Engineer: The target is a transcriptional regulator from Burkholderiaceae, possibly one domain of it: MDKTSISAVSRACEIVGGKSALARAVGVKPATVAQWCTGERPVPPSKCIGIEKATKRSVRVEQILPELDWGFIRGSVKAIAEAV

The starting minibinder is: SLREEARALAELHGIDLKLALNLAALRHTAKGIPGVREAVRRMVRRFARKHGKSPEQAELIIRAVEREIQ

The two are predicted to dock like this:
Amino acid sequence: MDKTSISAVSRACEIVGGKSALARAVGVKPATVAQWCTGERPVPPSKCIGIEKATKRSVRVEQILPELDWGFIRGSVKAIAEAV
Amino acid sequence: SLREEARALAELHGIDLKLALNLAALRHTAKGIPGVREAVRRMVRRFARKHGKSPEQAELIIRAVEREIQ
Repeated sequence: MDKTSISAVSRACEIVGGKSALARAVGVKPATVAQWCTGERPVPPSKCIGIEKATKRSVRVEQILPELDWGFIRGSVKAIAEAV
Repeated sequence: SLREEARALAELHGIDLKLALNLAALRHTAKGIPGVREAVRRMVRRFARKHGKSPEQAELIIRAVEREIQ
């Protein structure tokens, strides 16, 4: 996880009102968000989508995990949700 | 980690790391969700075709991804 990813998550926290607010928005513990902000834990691809939504696209998935093909990942998330 | 999972997939199936990262991301997205096997297969097959893999290679990749969804 590089400085860009850590910076993006930290900005997301500021936008939504703090680490706990982001954690509630994406369904994780506040400690998990803290680990994302320090780079101790990588942000899961599915949670990147939640972060983008919570910030109303002010923080985009490409700013968190730029190496992924987000067309494929978003399509995969959609297909999985429809199969449920 | 996602990179560790991707490196393992790349080594086992002889695919590049970037392709492996996206497959690992798909697996992570599907993990713990029942009833998604066919959706996962469809997405992996489509992605493998996009990257020039034969149907036989795509099937092997599908099996590897499904094995690790548990």

Analyst: All structures and outcomes here are computed predictions, untested by experiment.

Engineer: Binder Thr29, in helix 2, rests against target Val77 and Ile80. Could p.Thr29Ile weaken the interaction?

Analyst: Unlikely; it is predicted to strengthen it. Ile29 touches target Ser46 and Val77, and a hydrocarbon side chain probably suits the greasy valine better than a hydroxyl does. This mutant becomes the parent sequence.

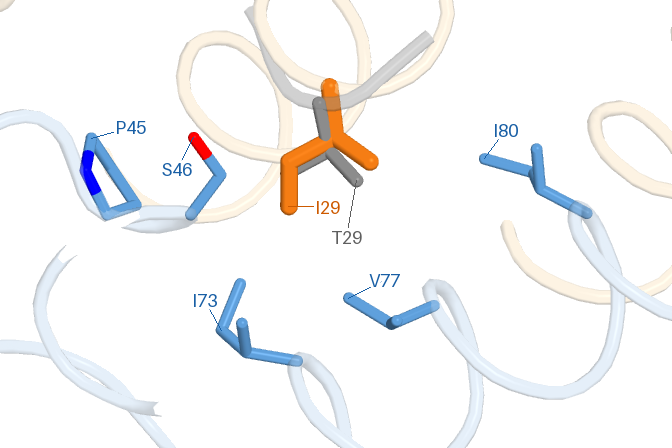
The p.Thr29Ile site, with the old side chain gray, the new one orange, and target residues including Ser46, Val77 and Ile80 blue. Throughout, dashed lines are the polar contacts of just the one model drawn; the text follows the consensus of the predictions, so the two can differ.

Engineer: Binder Ala25 in helix 2 contacts target Pro45 and Leu68, while Arg42 in helix 3 grazes target Ala79. How would you classify the effect of p.Ala25Phe/p.Arg42Thr?

Analyst: Predicted binding is decreased. Phe25 meets target Pro45 and Ile73, Thr42 has no stable partner, and several other contacts shift. The ring may crowd the interface, but neither edit is tested alone.

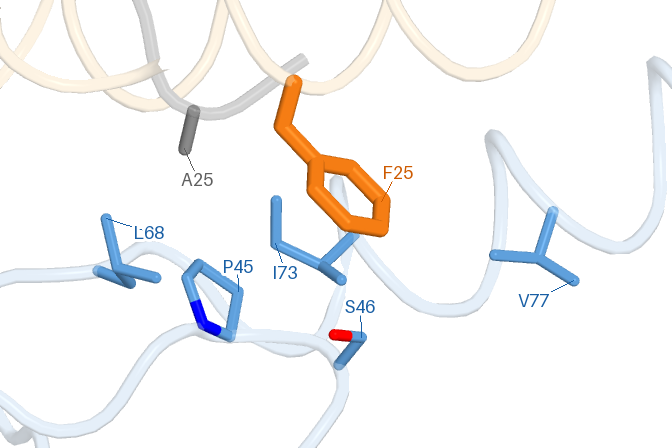
The p.Ala25Phe edit near target Pro45, Leu68 and Ile73.

Engineer: Binder Ala39, in helix 3, touches target Ala79. Briefly, what does p.Ala39Val do to binding?

Analyst: Essentially nothing, as modelled, so the parent sequence stays. Val39 adds target Ile80 and Ala83, while binder Arg3 loses its salt bridge to target Asp2. Extra contacts need not bring a gain.

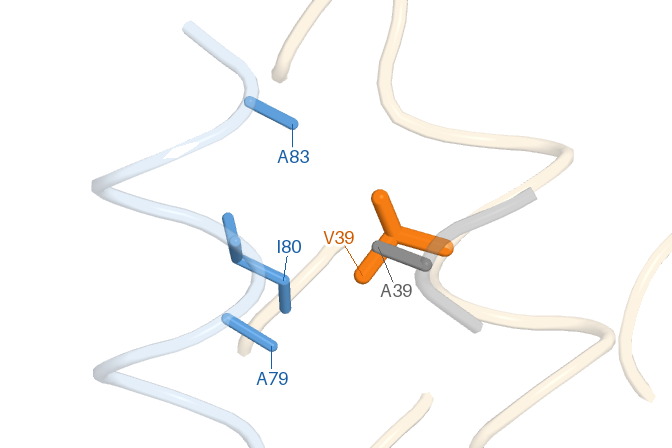
The p.Ala39Val edit beside target Ala79, Ile80 and Ala83.

Engineer: Binder Ile29 contacts target Ser46 and Val77, and loop residue Val36 contacts target Ile80. How does p.Ile29Tyr/p.Val36Ile compare with the parent sequence?

Analyst: It is predicted to bind far more weakly, with no reliable bound arrangement. Both side chains grow, so crowding is plausible, though either could be responsible.

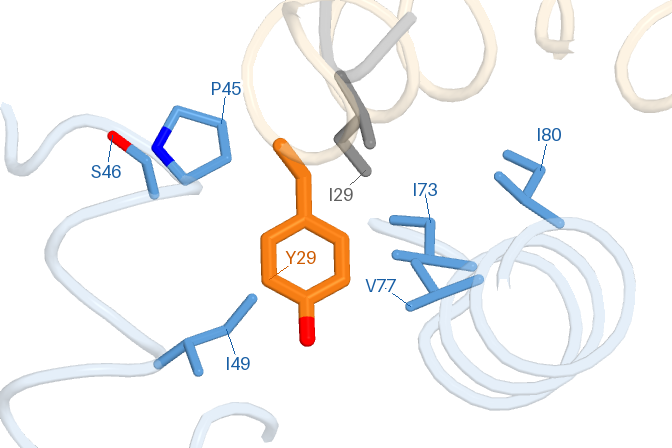
The p.Ile29Tyr edit among target Ser46, Ile73, Val77 and Ile80.

Engineer: Binder Asn22, in helix 2, lies against target Leu68, Asp69 and Phe72 and hydrogen-bonds to the Asp69 backbone. Is p.Asn22Tyr an improvement?

Analyst: No, it is a large predicted step backward, and the binder cannot be placed with confidence. Tyrosine is probably too long to reproduce the small amide's hydrogen bond.

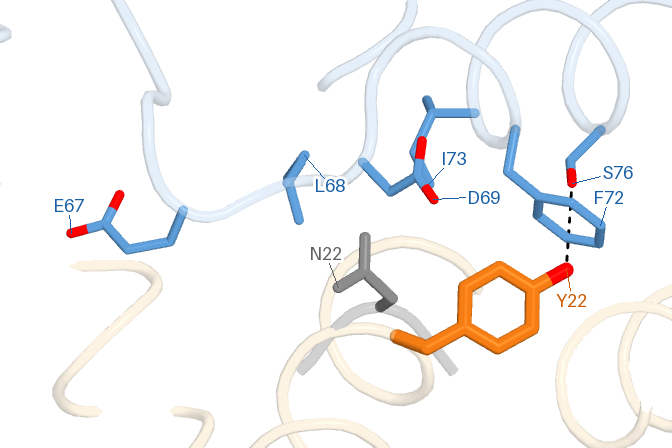
The p.Asn22Tyr edit with target Leu68, Asp69 and Phe72.

Engineer: Binder Arg3, in helix 1, forms a salt bridge with target Asp2. Is p.Arg3Phe predicted to bind more strongly?

Analyst: No, predicted binding is much weaker, and the docking is uncertain. Phenylalanine removes a positive charge near acidic target residues, which may matter.

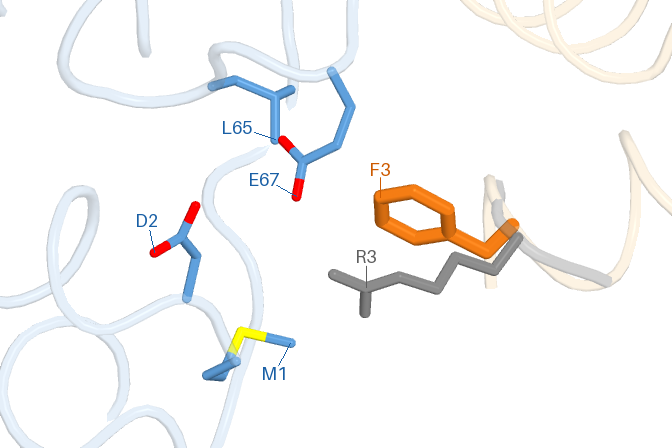
The p.Arg3Phe edit near target Asp2, Leu65 and Glu67.

Engineer: Could p.Arg3Tyr, replacing that same partner of target Asp2, weaken the interaction?

Analyst: Yes, it is expected to weaken it greatly. No dependable complex emerges, suggesting that a hydroxyl on the ring cannot stand in for arginine's charge and flexibility.

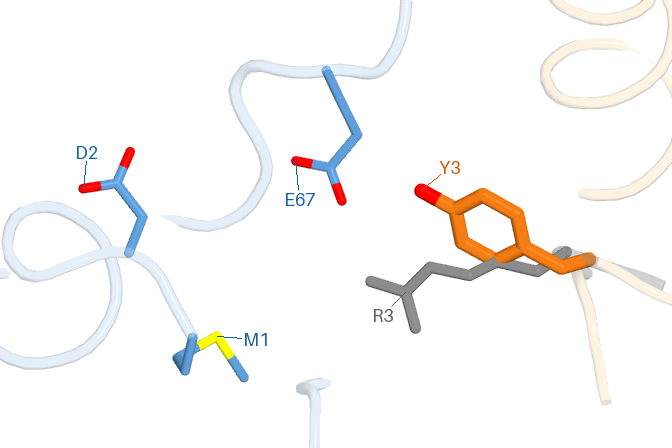
The p.Arg3Tyr edit near target Met1, Asp2 and Glu67.

Engineer: Binder Phe47, in helix 3, leans on target Asp69 and Phe72. Is binding increased, decreased or unchanged with p.Phe47Arg?

Analyst: Sharply decreased in the prediction, with no trustworthy placement. Arginine could in principle pair with the aspartate, but losing nonpolar contact with target Phe72 probably costs more.

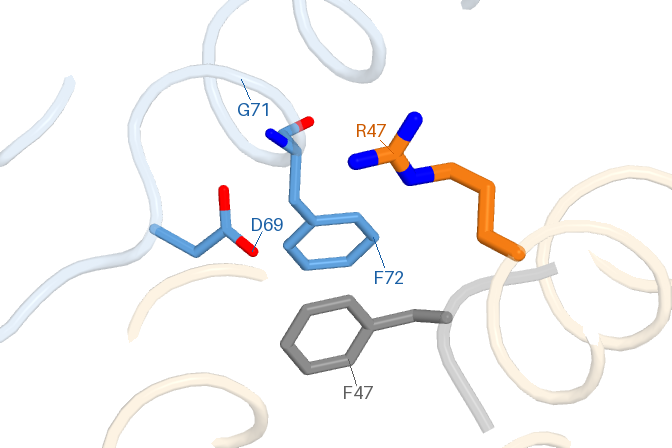
The p.Phe47Arg mutant overlaid on the parent sequence's pose, with target Asp69, Gly71 and Phe72.

Engineer: Binder Arg42 only brushes target Ala79. In brief, p.Arg42Lys and binding?

Analyst: No appreciable predicted effect, so Arg42 stays. Lys42 makes no lasting target contact, and a charge-preserving swap at the rim presumably disturbs little.

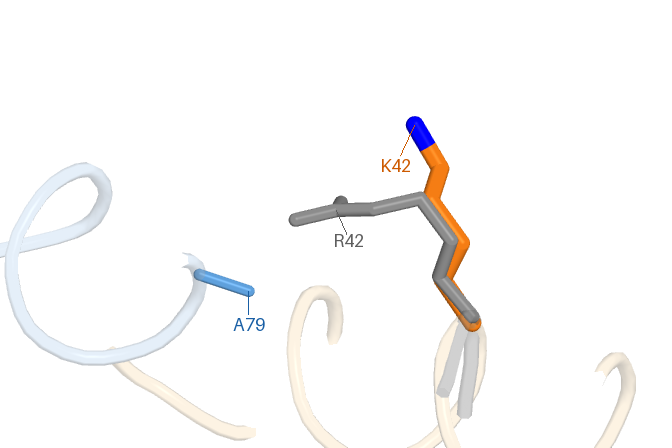
The p.Arg42Lys edit beside target Ala79.

Engineer: Binder Arg3 pairs with target Asp2, and Met43 in helix 3 spans target Phe72, Gly75, Ser76 and Ala79. Describe p.Arg3Ile/p.Met43Gly relative to the parent sequence.

Analyst: Modelled binding is far weaker, and the contacts are unresolved. Isoleucine removes a charge, while glycine removes a side chain and may loosen the helix. Their effects cannot be separated here.

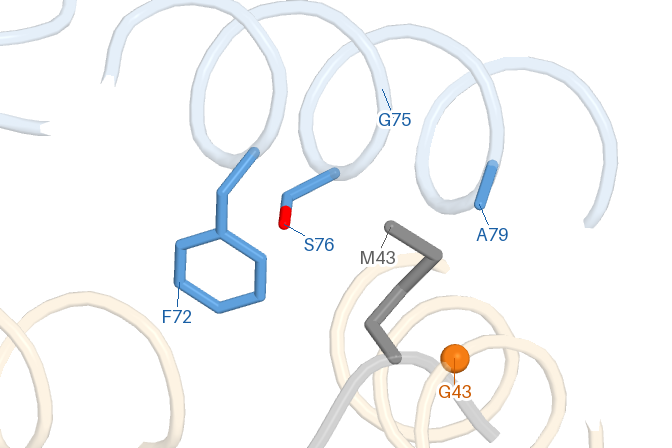
The p.Met43Gly edit overlaid on the parent sequence's pose, with target Phe72, Gly75, Ser76 and Ala79.

Engineer: Binder Ala30, in helix 2, just reaches target Ile80. Does p.Ala30Leu improve on the parent sequence?

Analyst: No, it is a major predicted setback, without a credible docked structure. So faint a contact does not explain that, though leucine may lack room.

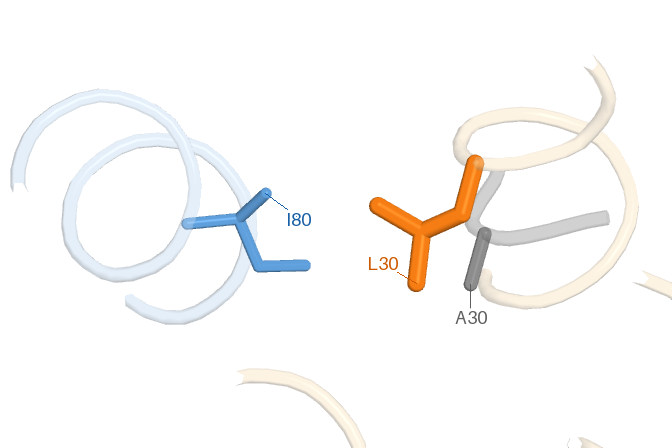
The p.Ala30Leu edit beside target Ile80.

Engineer: Back to binder Asn22, which bonds to the backbone of target Asp69. Is p.Asn22His predicted to bind more strongly?

Analyst: No, far more weakly by prediction, and its placement is unclear. Histidine can form hydrogen bonds, so this and the tyrosine mutant suggest that asparagine's size and geometry matter.

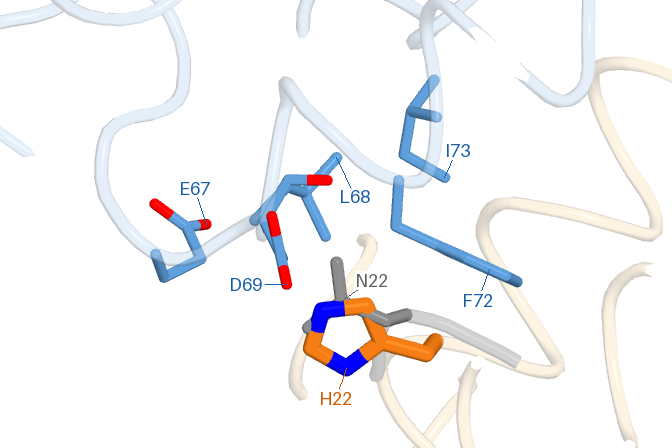
The p.Asn22His edit with target Leu68, Asp69 and Phe72.

Engineer: Binder loop residue Ile33 sits against target Ile80. Could p.Ile33Phe weaken the interaction?

Analyst: Yes, the predicted loss is large. Phe33 keeps target Ile80 and adds Val84, but binder Arg3, Ala39 and Met43 lose target Asp2, Ala79 and Gly75, respectively. The ring may nudge the binder out of position.

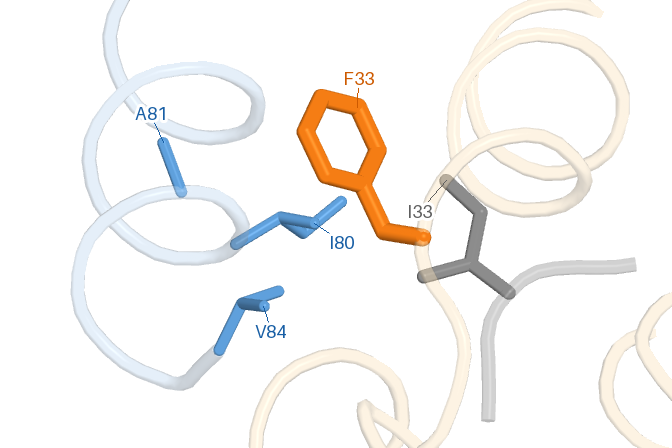
The p.Ile33Phe edit near target Ile80, Ala81 and Val84.

Engineer: Binder Val36 also touches target Ile80. How would you classify p.Val36Lys?

Analyst: Computed binding is greatly decreased. Lys36 still meets Ile80, but binder Ala39 shifts from target Ala79 to Ile80, and binder Met43 loses target Gly75. A charge probably suits this nonpolar patch poorly.

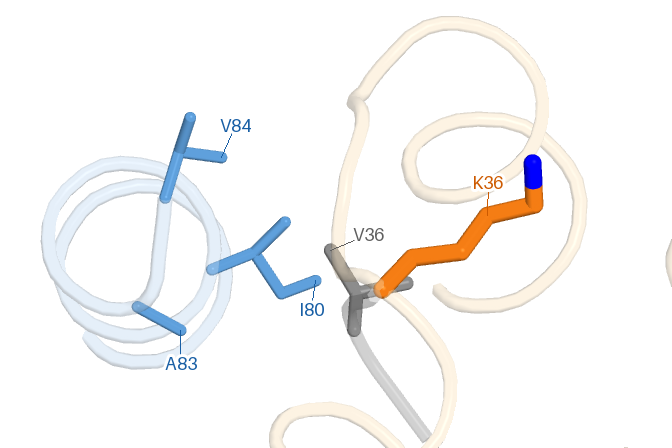
The p.Val36Lys edit near target Ile80, Ala83 and Val84.

Engineer: Binder Met43 covers target Phe72, Gly75, Ser76 and Ala79. Briefly, what about p.Met43Val?

Analyst: It severely impairs predicted binding, leaving no convincing complex. Valine is short, branched and less comfortable in helices, and like glycine it probably cannot match methionine's reach.

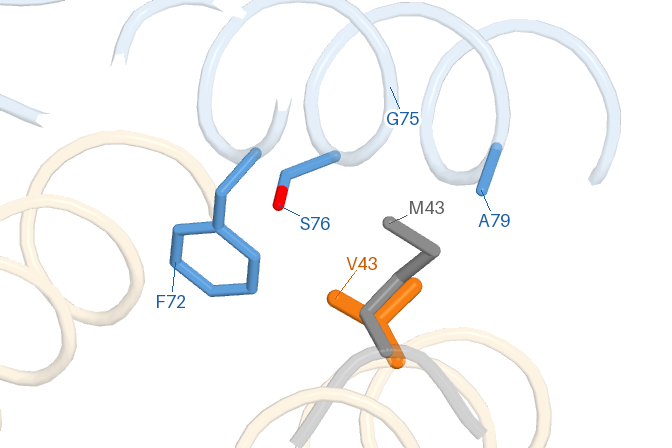
The p.Met43Val edit facing target Phe72, Gly75, Ser76 and Ala79.

Engineer: Binder His28, in helix 2, skims target Pro44 and Pro45. How does p.His28Glu bind compared with the parent sequence?

Analyst: More tightly, as modelled, and it is carried forward. Glu28 rests on target Pro45 and hydrogen-bonds to both the backbone and side chain of target Ser46. A carboxylate suits the exposed backbone amides at the start of a helix, which may explain the gain even though binder Arg3 loses its bridge to target Asp2.

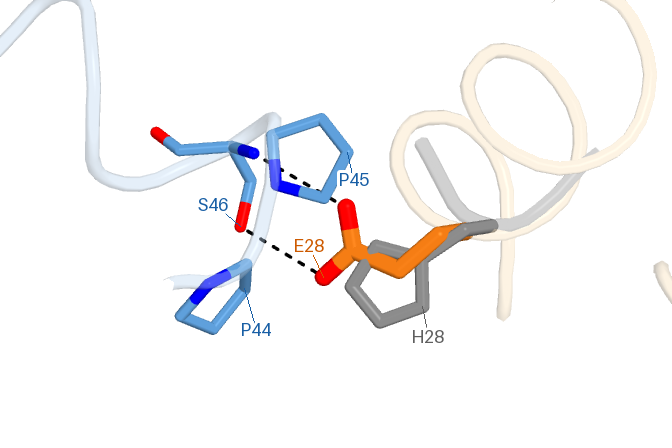
The p.His28Glu edit beside target Pro44, Pro45 and Ser46.

Engineer: Binder Leu2, in helix 1, touches target Pro45. Is p.Leu2Tyr an improvement?

Analyst: Yes, a predicted improvement, and it joins the parent sequence. Tyr2 contacts target Pro45, Leu65 and Leu68 and hydrogen-bonds to Glu67, while binder Leu26 gains target Ser76. The ring likely covers more nonpolar surface while its hydroxyl finds a polar partner.

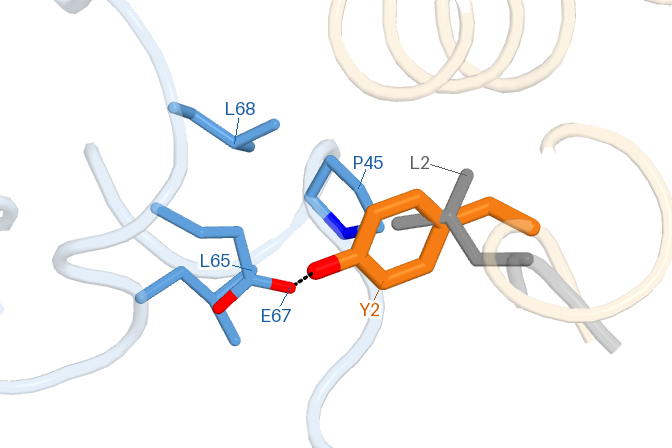
The p.Leu2Tyr edit among target Pro45, Leu65, Glu67 and Leu68.

Engineer: Binder Ala39 contacts target Ala79, and binder Phe47 contacts target Asp69 and Phe72. Is p.Ala39Thr/p.Phe47Leu predicted to bind more strongly?

Analyst: Yes, predicted binding is stronger, and both edits are kept. Thr39 reaches target Ala79 and Ile80, and Leu47 retains target Phe72. Binder Ile29 gains target Ile73, whereas binder Val36 and Val40 lose target Ile80 and binder Leu26 loses target Ser76. The helices may settle into a better fit, but neither edit can be credited alone.

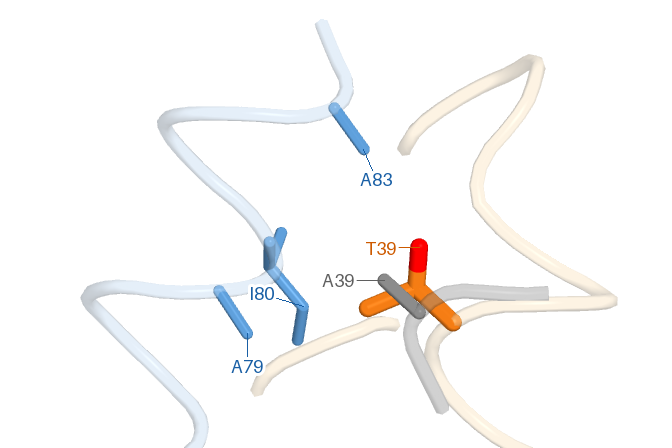
The p.Ala39Thr edit beside target Ala79, Ile80 and Ala83.

Engineer: Which design is best overall?

Analyst: The one carrying p.Leu2Tyr/p.His28Glu/p.Thr29Ile/p.Ala39Thr/p.Phe47Leu. It ranks far above the start and has a confidently predicted interface: SYREEARALAELHGIDLKLALNLAALREIAKGIPGVRETVRRMVRRLARKHGKSPEQAELIIRAVEREIQ

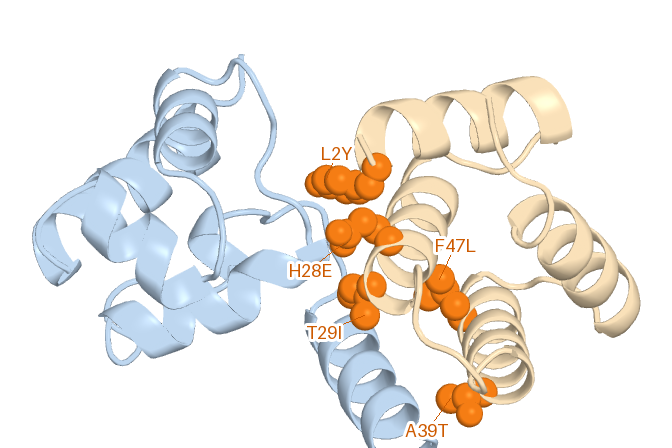
The whole final complex, with the target pale blue, the binder pale orange and side chains that differ from the start as orange spheres.

Engineer: What does this target want from a binder?

Analyst: The predictions favor largely nonpolar cover along the target helix from Phe72 to Ile80, supplied by binder Leu26, Ile29, Ile33 and the long Met43, with Thr39 and Leu47 as a pair. They also favor well-placed polar groups: Asn22 for the target Asp69 backbone, Glu28 for target Ser46, and Tyr2 for target Glu67, with its ring against the nearby leucines. Binder Lys50 pairs with target Asp69, and binder Arg3 with target Asp2 and Glu67. Arginine is preferred there, although the Asp2 bridge alone cannot explain why, since some mutants lose it without penalty.

The predictions disfavor rings at binder positions 3, 22 and 33, leucine at 30, positive charge at 36 or 47, and a shorter side chain at 43. Rings at 25 and 29 are also suspect, though they appear only alongside other edits.